Designing a minibinder against a PadR domain protein

The target is the transcription regulator PadR N-terminal domain-containing protein.

Target sequence: MQSNSADGNLLRGTLDFLLLASLEHGPLYGLRIIQDVQQRTGGHFNFKEGTLYPALHRLEKRALLRAETRPSDTGGPPRKYYHLTPTGLSELTRQREEQRAHARALRPYLEFS

Starting binder sequence: SLGDVSEADMRLAARVVRILRRARRRGETFTQEDQQRAAKRLLGEAPGGDENAPQRLQNIQKVAMILFMEYLRLSQ

Predicted complex (target, then binder):
Amino acid sequence: MQSNSADGNLLRGTLDFLLLASLEHGPLYGLRIIQDVQQRTGGHFNFKEGTLYPALHRLEKRALLRAETRPSDTGGPPRKYYHLTPTGLSELTRQREEQRAHARALRPYLEFS
Amino acid sequence: SLGDVSEADMRLAARVVRILRRARRRGETFTQEDQQRAAKRLLGEAPGGDENAPQRLQNIQKVAMILFMEYLRLSQ
């Protein structure tokens, strides 16, 4: 099936949104991002490191987030933390507005009674 | 793009979301893969052959994802 870029864009767009949203309230390292997405979605998305890190790399290349290696306070191994940039926050805000507009248009097809 | 989704396919997407909501109320995990399987099954139950099935599945998944993301926001 080669509905290719449209299907890839939908899944990628959803992953991008969830990653940006995970970083909204402070920097996280990769495993914490995976856990946050899993918790927020009730296990609907359970991304592995092989999916996560290419997505983080793509977002970093777009300057939506940046990485910082922090030394451990307790002498453990350093960890790579990801920070949402101001451009990344603007993009997250734009995507929320778009999602809300789409959901409003579609809500009549759900009968919440 | 949402203007291209038929009312029938919007209703199929709503059925997928109801399955997800029911699973969550029972404490069950409903994965993205489960969502795709449900959409395929419901589309396969539709009458007649469907030469547009790949496009319809894509549209159903798009609508279901939008509604699911809205549901999660309302559920928190």
């Amino acid at each position: 099936m080669q509905s290719n870029s449209a299907d890839g864009n939908l899944l990628r767009g959803t992953l991008d949104f969830l990653l940006l949203a995970s970083l909204e309230h402070g920097p996280l390292y990769g495993l914490r991002i995976i856990q946050d997405v899993q918790q927020r979605t009730g296990g609907h998305f359970n991304f592995k490191e092989g999916t996560l890190y290419p997505a983080l790399h793509r977002l970093e290349k777009r300057a939506l987030l940046r990485a910082e290696t922090r030394p451990s306070d307790t002498g453990g191994p350093p960890r790579k933390y990801y920070h949402l940039t101001p451009t990344g926050l603007s993009e997250l805000t734009r995507q929320r507005e778009e999602q809300r507009a789409h959901a409003r248009a579609l809500r009549p097809y759900l009968e919440f009674s | 793009s949402l203007g291209d989704v038929s009312e029938a396919d919007m209703r199929l997407a709503a059925r997928v979301v109801r399955i997800l909501r029911r699973a969550r109320r029972r404490g069950e995990t409903f994965t993205q893969e489960d969502q795709q399987r449900a959409a395929k099954r419901l589309l396969g139950e539709a009458p007649g052959g469907d030469e547009n099935a790949p496009q319809r599945l894509q549209n159903i998944q798009k609508v279901a994802m939008i509604l699911f993301m809205e549901y999660l926001r309302l559920s928190q």

All structures and changes in binding described here are computed predictions, not measurements.

The first candidate mutates the starting binder's leucine 20 to alanine and lysine 62 to phenylalanine. It is expected to be a stronger binder. In the binder's third helix, Lys62 rests against target Leu10, whereas Phe62 reaches both Leu10 and His102. An aromatic ring plausibly suits these neighbours better than a flexible, charged chain. Ala20, in the first helix, gives up only a glancing contact with target His44, while the adjacent binder Arg21 gains hydrogen bonds to target Ser113 and the Leu110 backbone. Either mutation could be responsible. Both are kept in the template, the best design so far, from which each new candidate is made.

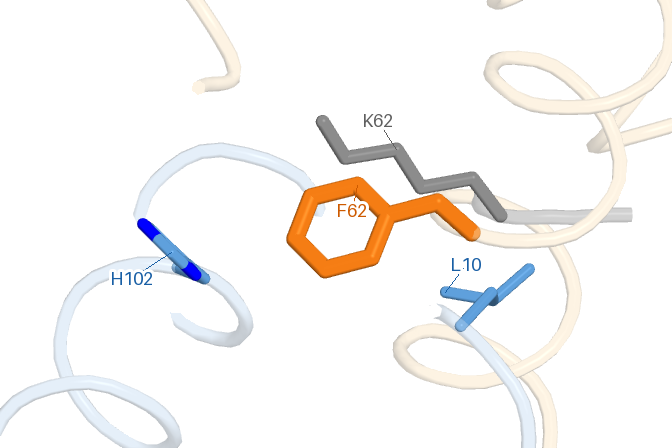
Lysine 62 to phenylalanine beside target Leu10 and His102, with the old side chain gray, the new one orange and target residues blue. Each close-up shows one of several predicted models, with close polar atoms joined by dashes; the text counts only contacts that most of the models share.

Changing glutamate 7 to phenylalanine, threonine 29 to asparagine and isoleucine 66 to threonine is expected to give a weaker binder. Phe7 still lies against target Tyr109 but cannot make the glutamate's hydrogen bond to it, and Asn29 only grazes target Gly43, where the threonine packs. Thr66 keeps its contacts with target His102, Ala103 and Leu106, although a smaller, polar side chain probably fits this largely nonpolar patch less well. The template stands.

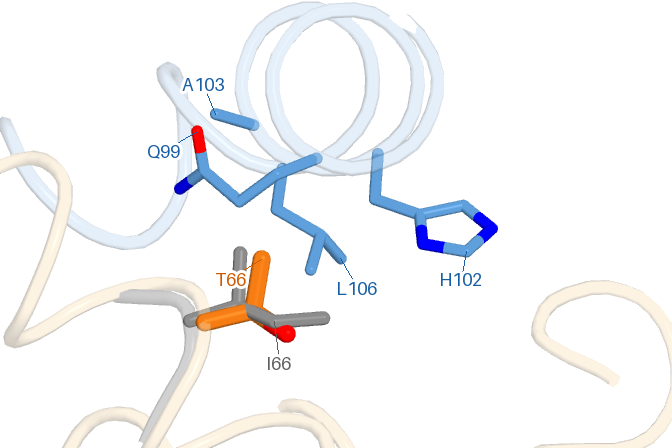
Isoleucine 66 to threonine, with target Gln99, His102, Ala103 and Leu106.

The next candidate combines isoleucine 66 to threonine with methionine 10 to isoleucine, glutamine 36 to glutamate and arginine 73 to aspartate. It too is predicted to be a weaker binder and is set aside. Ile10 and Thr66 retain their packing partners, and the Thr66 backbone adds a hydrogen bond to target Gln99. Binder positions 36 and 73 make little or no contact. The binder shifts, however, and its Glu7 and Arg21 lose their hydrogen bonds to the target, which may outweigh the new contacts.

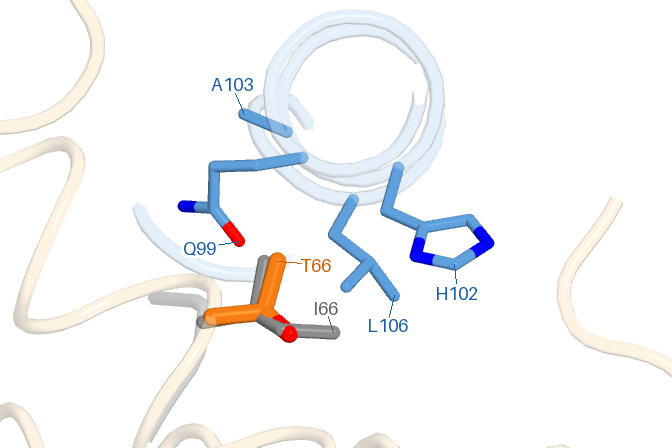
Isoleucine 66 to threonine in this candidate, among target Gln99, His102, Ala103 and Leu106.

With methionine 10 to glutamine, arginine 24 to lysine, proline 54 to alanine and leucine 67 to lysine, a much weaker binder is expected. No reliable bound arrangement emerges, so only the old contacts offer clues. In the template, which is retained, Met10 and Leu67 both cover target Leu106 and Tyr109, and Leu67 also meets target Leu110. Placing an amide and a charge against this hydrophobic helix face is a likely cost.

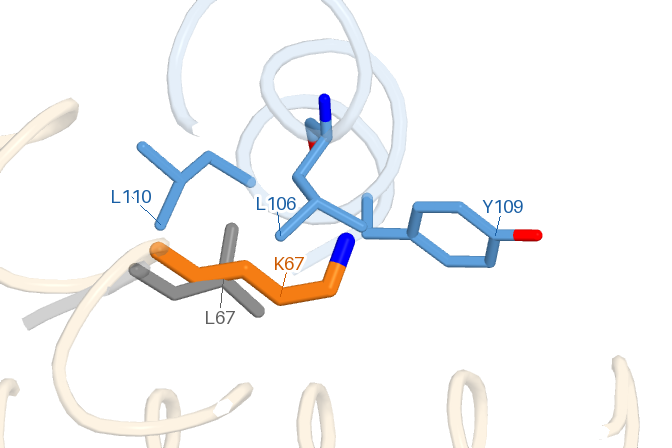
Leucine 67 to lysine, superimposed on the template's pose, near target Leu106, Tyr109 and Leu110.

Another candidate carries methionine 10 to phenylalanine, leucine 67 to valine and leucine 72 to glutamine. It is expected to be a far weaker binder and is dropped. Again the binder cannot be placed with confidence. Its positions 10 and 67 stay hydrophobic, so shape may matter as well: phenylalanine is more rigid than methionine, and valine is shorter than leucine and less suited to a helix. Replacing the leucine that rests on target Thr41 with polar Gln72 could also contribute.

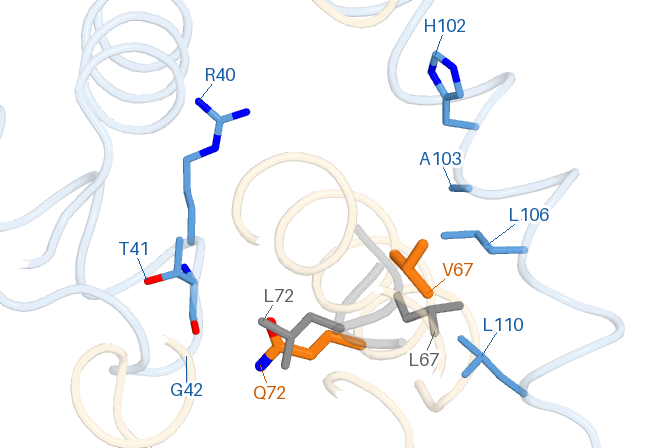
Leucine 67 to valine and leucine 72 to glutamine, with target residues including Thr41, Leu106 and Leu110.

Mutating arginine 18 to histidine, phenylalanine 30 to alanine, isoleucine 66 to valine and leucine 72 to aspartate is predicted to make a much weaker binder. Val66 keeps the isoleucine's partners, but the other three positions let go of the target: His18 of Ser113, Ala30 of His44 and Asp72 of Thr41. The loss at position 30 includes a backbone hydrogen bond. The binder shifts and its Thr29 leaves target Gly43, suggesting that the hold on the target loop around His44 matters. None of these mutations is kept.

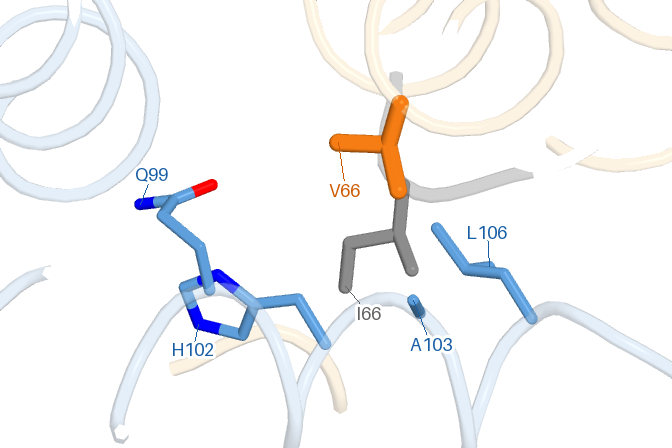
Isoleucine 66 to valine, facing target Gln99, His102, Ala103 and Leu106.

Threonine 29 to leucine, threonine 31 to leucine and arginine 73 to tyrosine come next, and the expected result is a far weaker binder. All three sit in binder loops. In the template, Thr29 rests on target Gly43, Thr31 skims Gly43 and His44, and Arg73 has no lasting partner. The candidate yields no dependable model of the complex, and these modest contacts do not explain so large a decline. The template is unchanged.

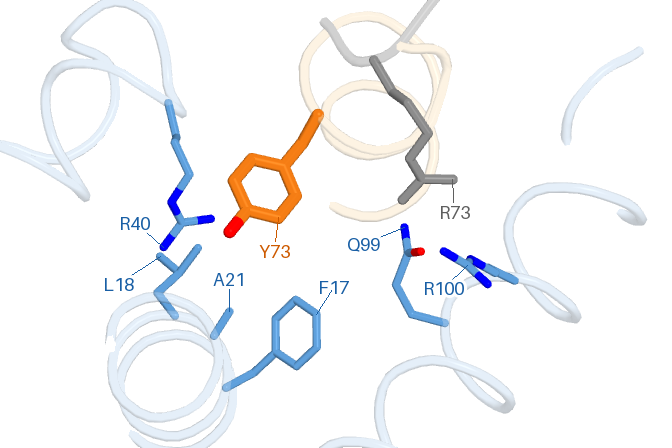
Arginine 73 to tyrosine, overlaid on the template's pose, with target residues including Phe17, Leu18, Arg40 and Arg100.

A candidate with glutamate 7 to proline, valine 17 to tyrosine, threonine 31 to serine and methionine 65 to asparagine is expected to be a stronger binder. In the third helix, Met65 lies against target Thr14 and Phe45; Asn65 keeps the Phe45 contact and adds a hydrogen bond to target His44. The binder resettles, with its Gln32 also gaining a hydrogen bond to His44. Pro7 and Tyr17 make no persistent contact, and Ser31 remains peripheral. Pairing amides with the histidine may more than repay the lost hydrogen bonds to target Tyr109 and Ser113, though no mutation is tested alone. All four enter the template.

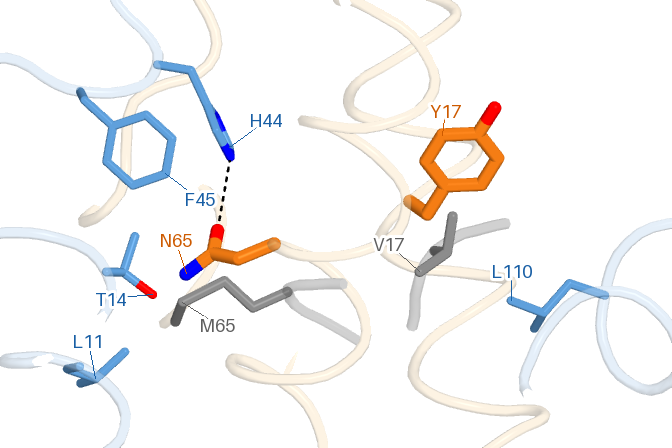
Methionine 65 to asparagine and valine 17 to tyrosine, with target Leu11, Thr14, His44, Phe45 and Leu110.

On this template, glutamine 32 to histidine, glutamine 58 to histidine and isoleucine 66 to serine are predicted to produce a much weaker binder. His32, in the second helix, preserves the hydrogen bond between its backbone and that of target His44 but loses the glutamine's additional bond. Little Ser66 hardly reaches target His102 and Leu106. The binder moves, and its Asn65 comes off target Phe45. New packing by His32 on target Leu11 and by His58 on target Leu10 apparently cannot compensate, and the candidate is discarded.

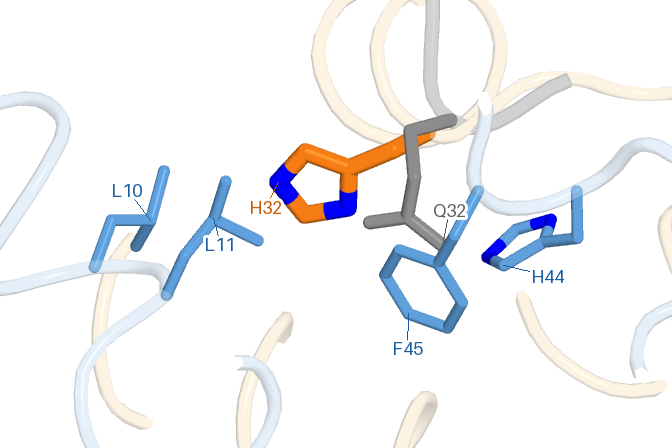
Glutamine 32 to histidine, near target Leu10, Leu11, His44 and Phe45.

The following candidate has methionine 10 to serine, arginine 24 to glutamate, glutamine 32 to methionine and valine 63 to methionine. A far weaker binder is expected, so the template stays. Met32 packs against target His44 and Phe45 and retains the backbone pairing, but it has no amide for the extra hydrogen bond. Ser10 no longer reaches target Leu106, Glu24 loses a faint contact around target Arg40, and Met63 stays on Leu106. The losses at binder positions 10 and 32 seem the likeliest causes.

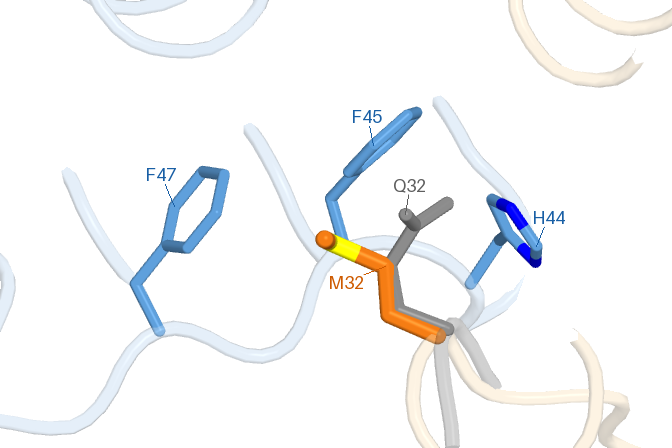
Glutamine 32 to methionine, alongside target His44, Phe45 and Phe47.

Serine 1 to phenylalanine, methionine 10 to isoleucine and threonine 29 to tyrosine together give a candidate expected to be a weaker binder. The new rings add little: Phe1 finds no stable partner, and Tyr29 sits on target Gly43 as the threonine does. Meanwhile Ile10 keeps target Tyr109 but loses Leu106, and binder Asn65 loses its hydrogen bond to target His44. Methionine's longer reach may be useful at position 10. These mutations are not carried forward.

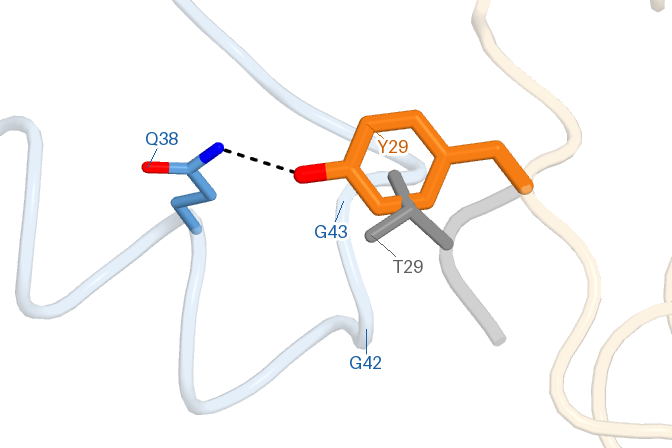
Threonine 29 to tyrosine, next to target Gln38, Gly42 and Gly43.

When serine 31 goes back to threonine, phenylalanine 62 back to lysine and asparagine 65 to phenylalanine, the prediction is a much weaker binder. Phe65 spreads over target Thr14, Thr41, His44 and Phe45, but its ring cannot replace the hydrogen bond to His44. As the binder shifts, its Gln32 also loses a hydrogen bond to that histidine. Thr31 and Lys62 touch the target only lightly. Wider packing appears to be a poor trade for polar pairing here, although removing Phe62 may share the blame. The template is retained.

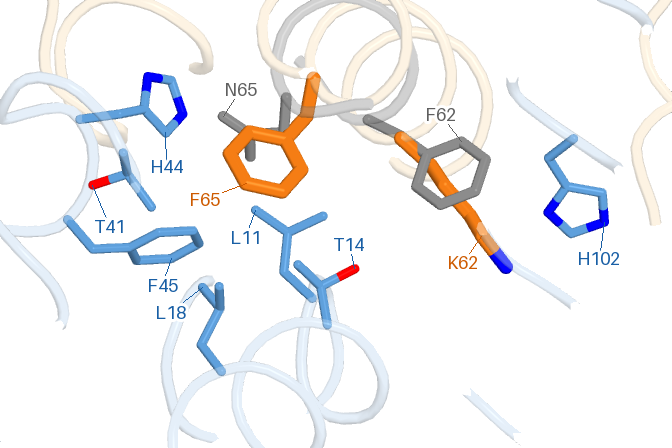
Asparagine 65 to phenylalanine and phenylalanine 62 to lysine, with target residues including Leu11, Thr14, Thr41, His44 and Phe45.

A candidate bearing asparagine 52 to phenylalanine and leucine 72 to tyrosine is expected to bind about as well as the template. Binder position 52 lies in a loop with no sustained target contact before or after. Tyr72 still rests on target Thr41 and adds a hydrogen bond to its backbone. The site seems to tolerate a larger side chain, but the added bond brings no evident net benefit, and neither mutation is adopted.

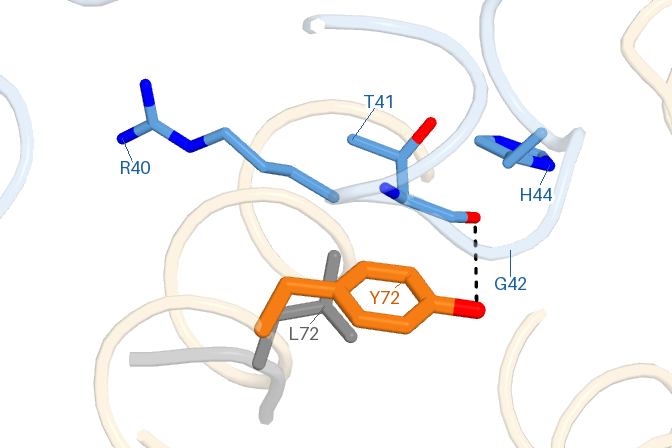
Leucine 72 to tyrosine, beside target Arg40, Thr41, Gly42 and His44.

Methionine 69 to leucine, glutamate 70 to aspartate and tyrosine 71 to methionine, all in the third helix, are expected to make a stronger binder. Met69 touches target Thr14, Phe17 and Gln99, whereas Leu69 settles among target Phe17, Leu18 and Phe45, a wholly hydrophobic group that should suit its branched side chain. Asp70 stays on target Ala103, and position 71 remains off the interface. Binder Leu74 also gains a backbone hydrogen bond to target Arg96, and binder Arg73 no longer lies near the like charge of target Arg100. Better packing and less repulsion may both help. All three mutations join the template.

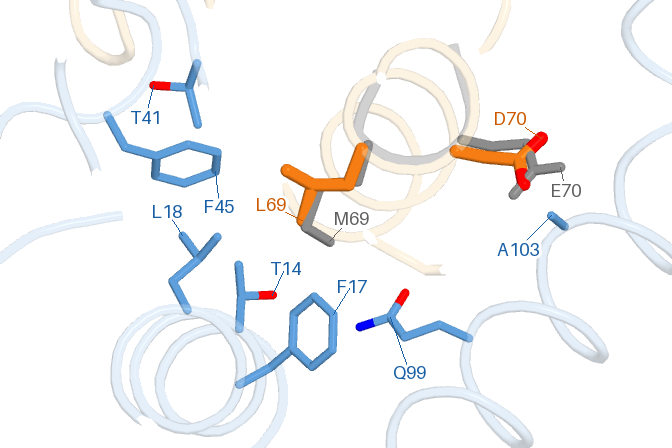
Methionine 69 to leucine and glutamate 70 to aspartate, with target residues including Phe17, Leu18, Phe45 and Ala103.

The next mutations are phenylalanine 30 to methionine, glutamine 32 to methionine, leucine 67 to glutamate and phenylalanine 68 to leucine. This candidate is predicted to be a far weaker binder and is not kept. Met30 and Leu68 preserve their contacts with target His44, but Met32 loses all hydrogen bonding to it, including the backbone pairing. Glu67 presses a charged side chain against target Leu106 and Leu110, which offer nothing to replace the water it would shed. Both changes are plausible causes.

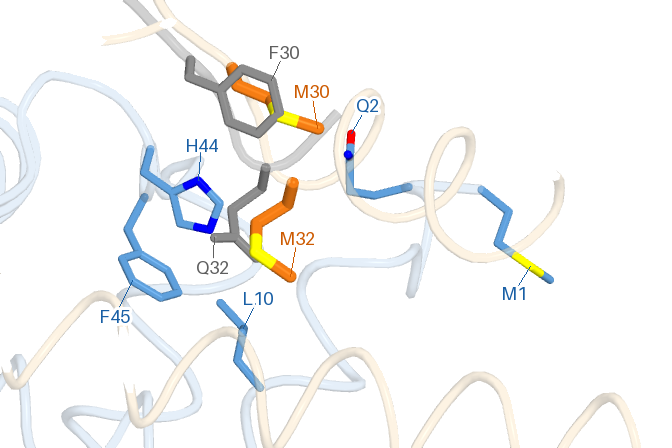
Glutamine 32 to methionine and phenylalanine 30 to methionine, with target residues including Leu10, His44 and Phe45.

With isoleucine 66 to methionine, leucine 69 to valine and leucine 74 to phenylalanine, the candidate is expected to be a weaker binder. Met66 holds target His102 but loses Ala103 and Leu106, and the shorter Val69 loses target Leu18. Phe74 trades a backbone hydrogen bond to target Arg96 for packing against target Leu18, Ala21, Arg40 and Thr41. This gain in a loop seemingly fails to offset the poorer fit of the third helix, and the template stands.

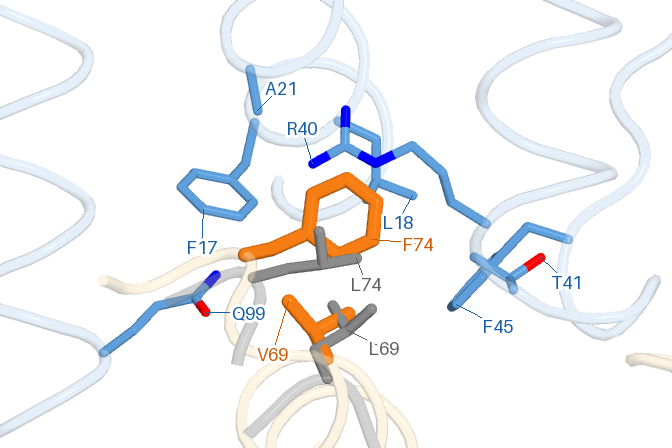
Leucine 69 to valine and leucine 74 to phenylalanine, with target residues including Phe17, Leu18, Ala21, Arg40 and Phe45.

The best design overall is therefore the template carrying Pro7, Tyr17, Ala20, Ser31, Phe62, Asn65, Leu69, Asp70 and Met71. It is expected to be a much stronger binder than the starting design, and its interface is predicted with confidence.

Final binder sequence: SLGDVSPADMRLAARVYRIARRARRRGETFSQEDQQRAAKRLLGEAPGGDENAPQRLQNIQFVANILFLDMLRLSQ

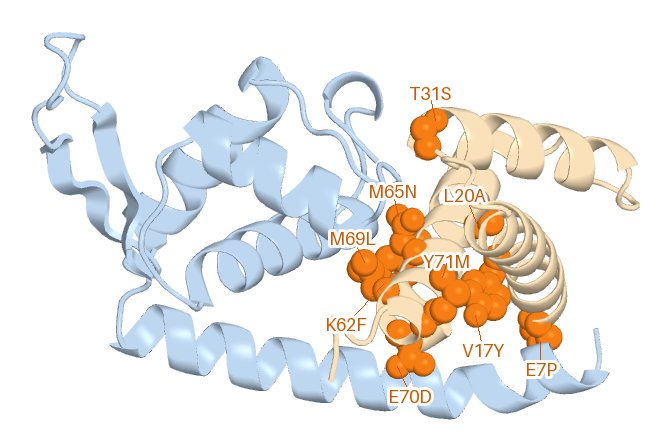
The whole final complex, with the target pale blue, the binder pale orange and the side chains that differ from the start as orange spheres.

The predictions favor a binder that covers the target helix running through His102, Ala103, Leu106, Tyr109 and Leu110 with closely fitting nonpolar side chains: methionine at binder position 10, isoleucine at 66 and leucine at 67. They also favor leucine at 69 for the cluster of target Phe17, Leu18 and Phe45, an aromatic ring at 62 against target Leu10, and leucine or tyrosine at 72 against target Thr41. At target His44 the preference is for hydrogen bonds, supplied by the amides of binder Gln32, Gln35 and Asn65 and by the backbone at positions 30 and 32.

Because mutations always come in groups, these preferences are inferred from recurring patterns. On that evidence, the things to avoid are a smaller or polar side chain at binder position 66, a charge at 67, a shorter reach at 10 or 69, and giving up the hydrogen bonds at 32 or 65 for more hydrophobic contact.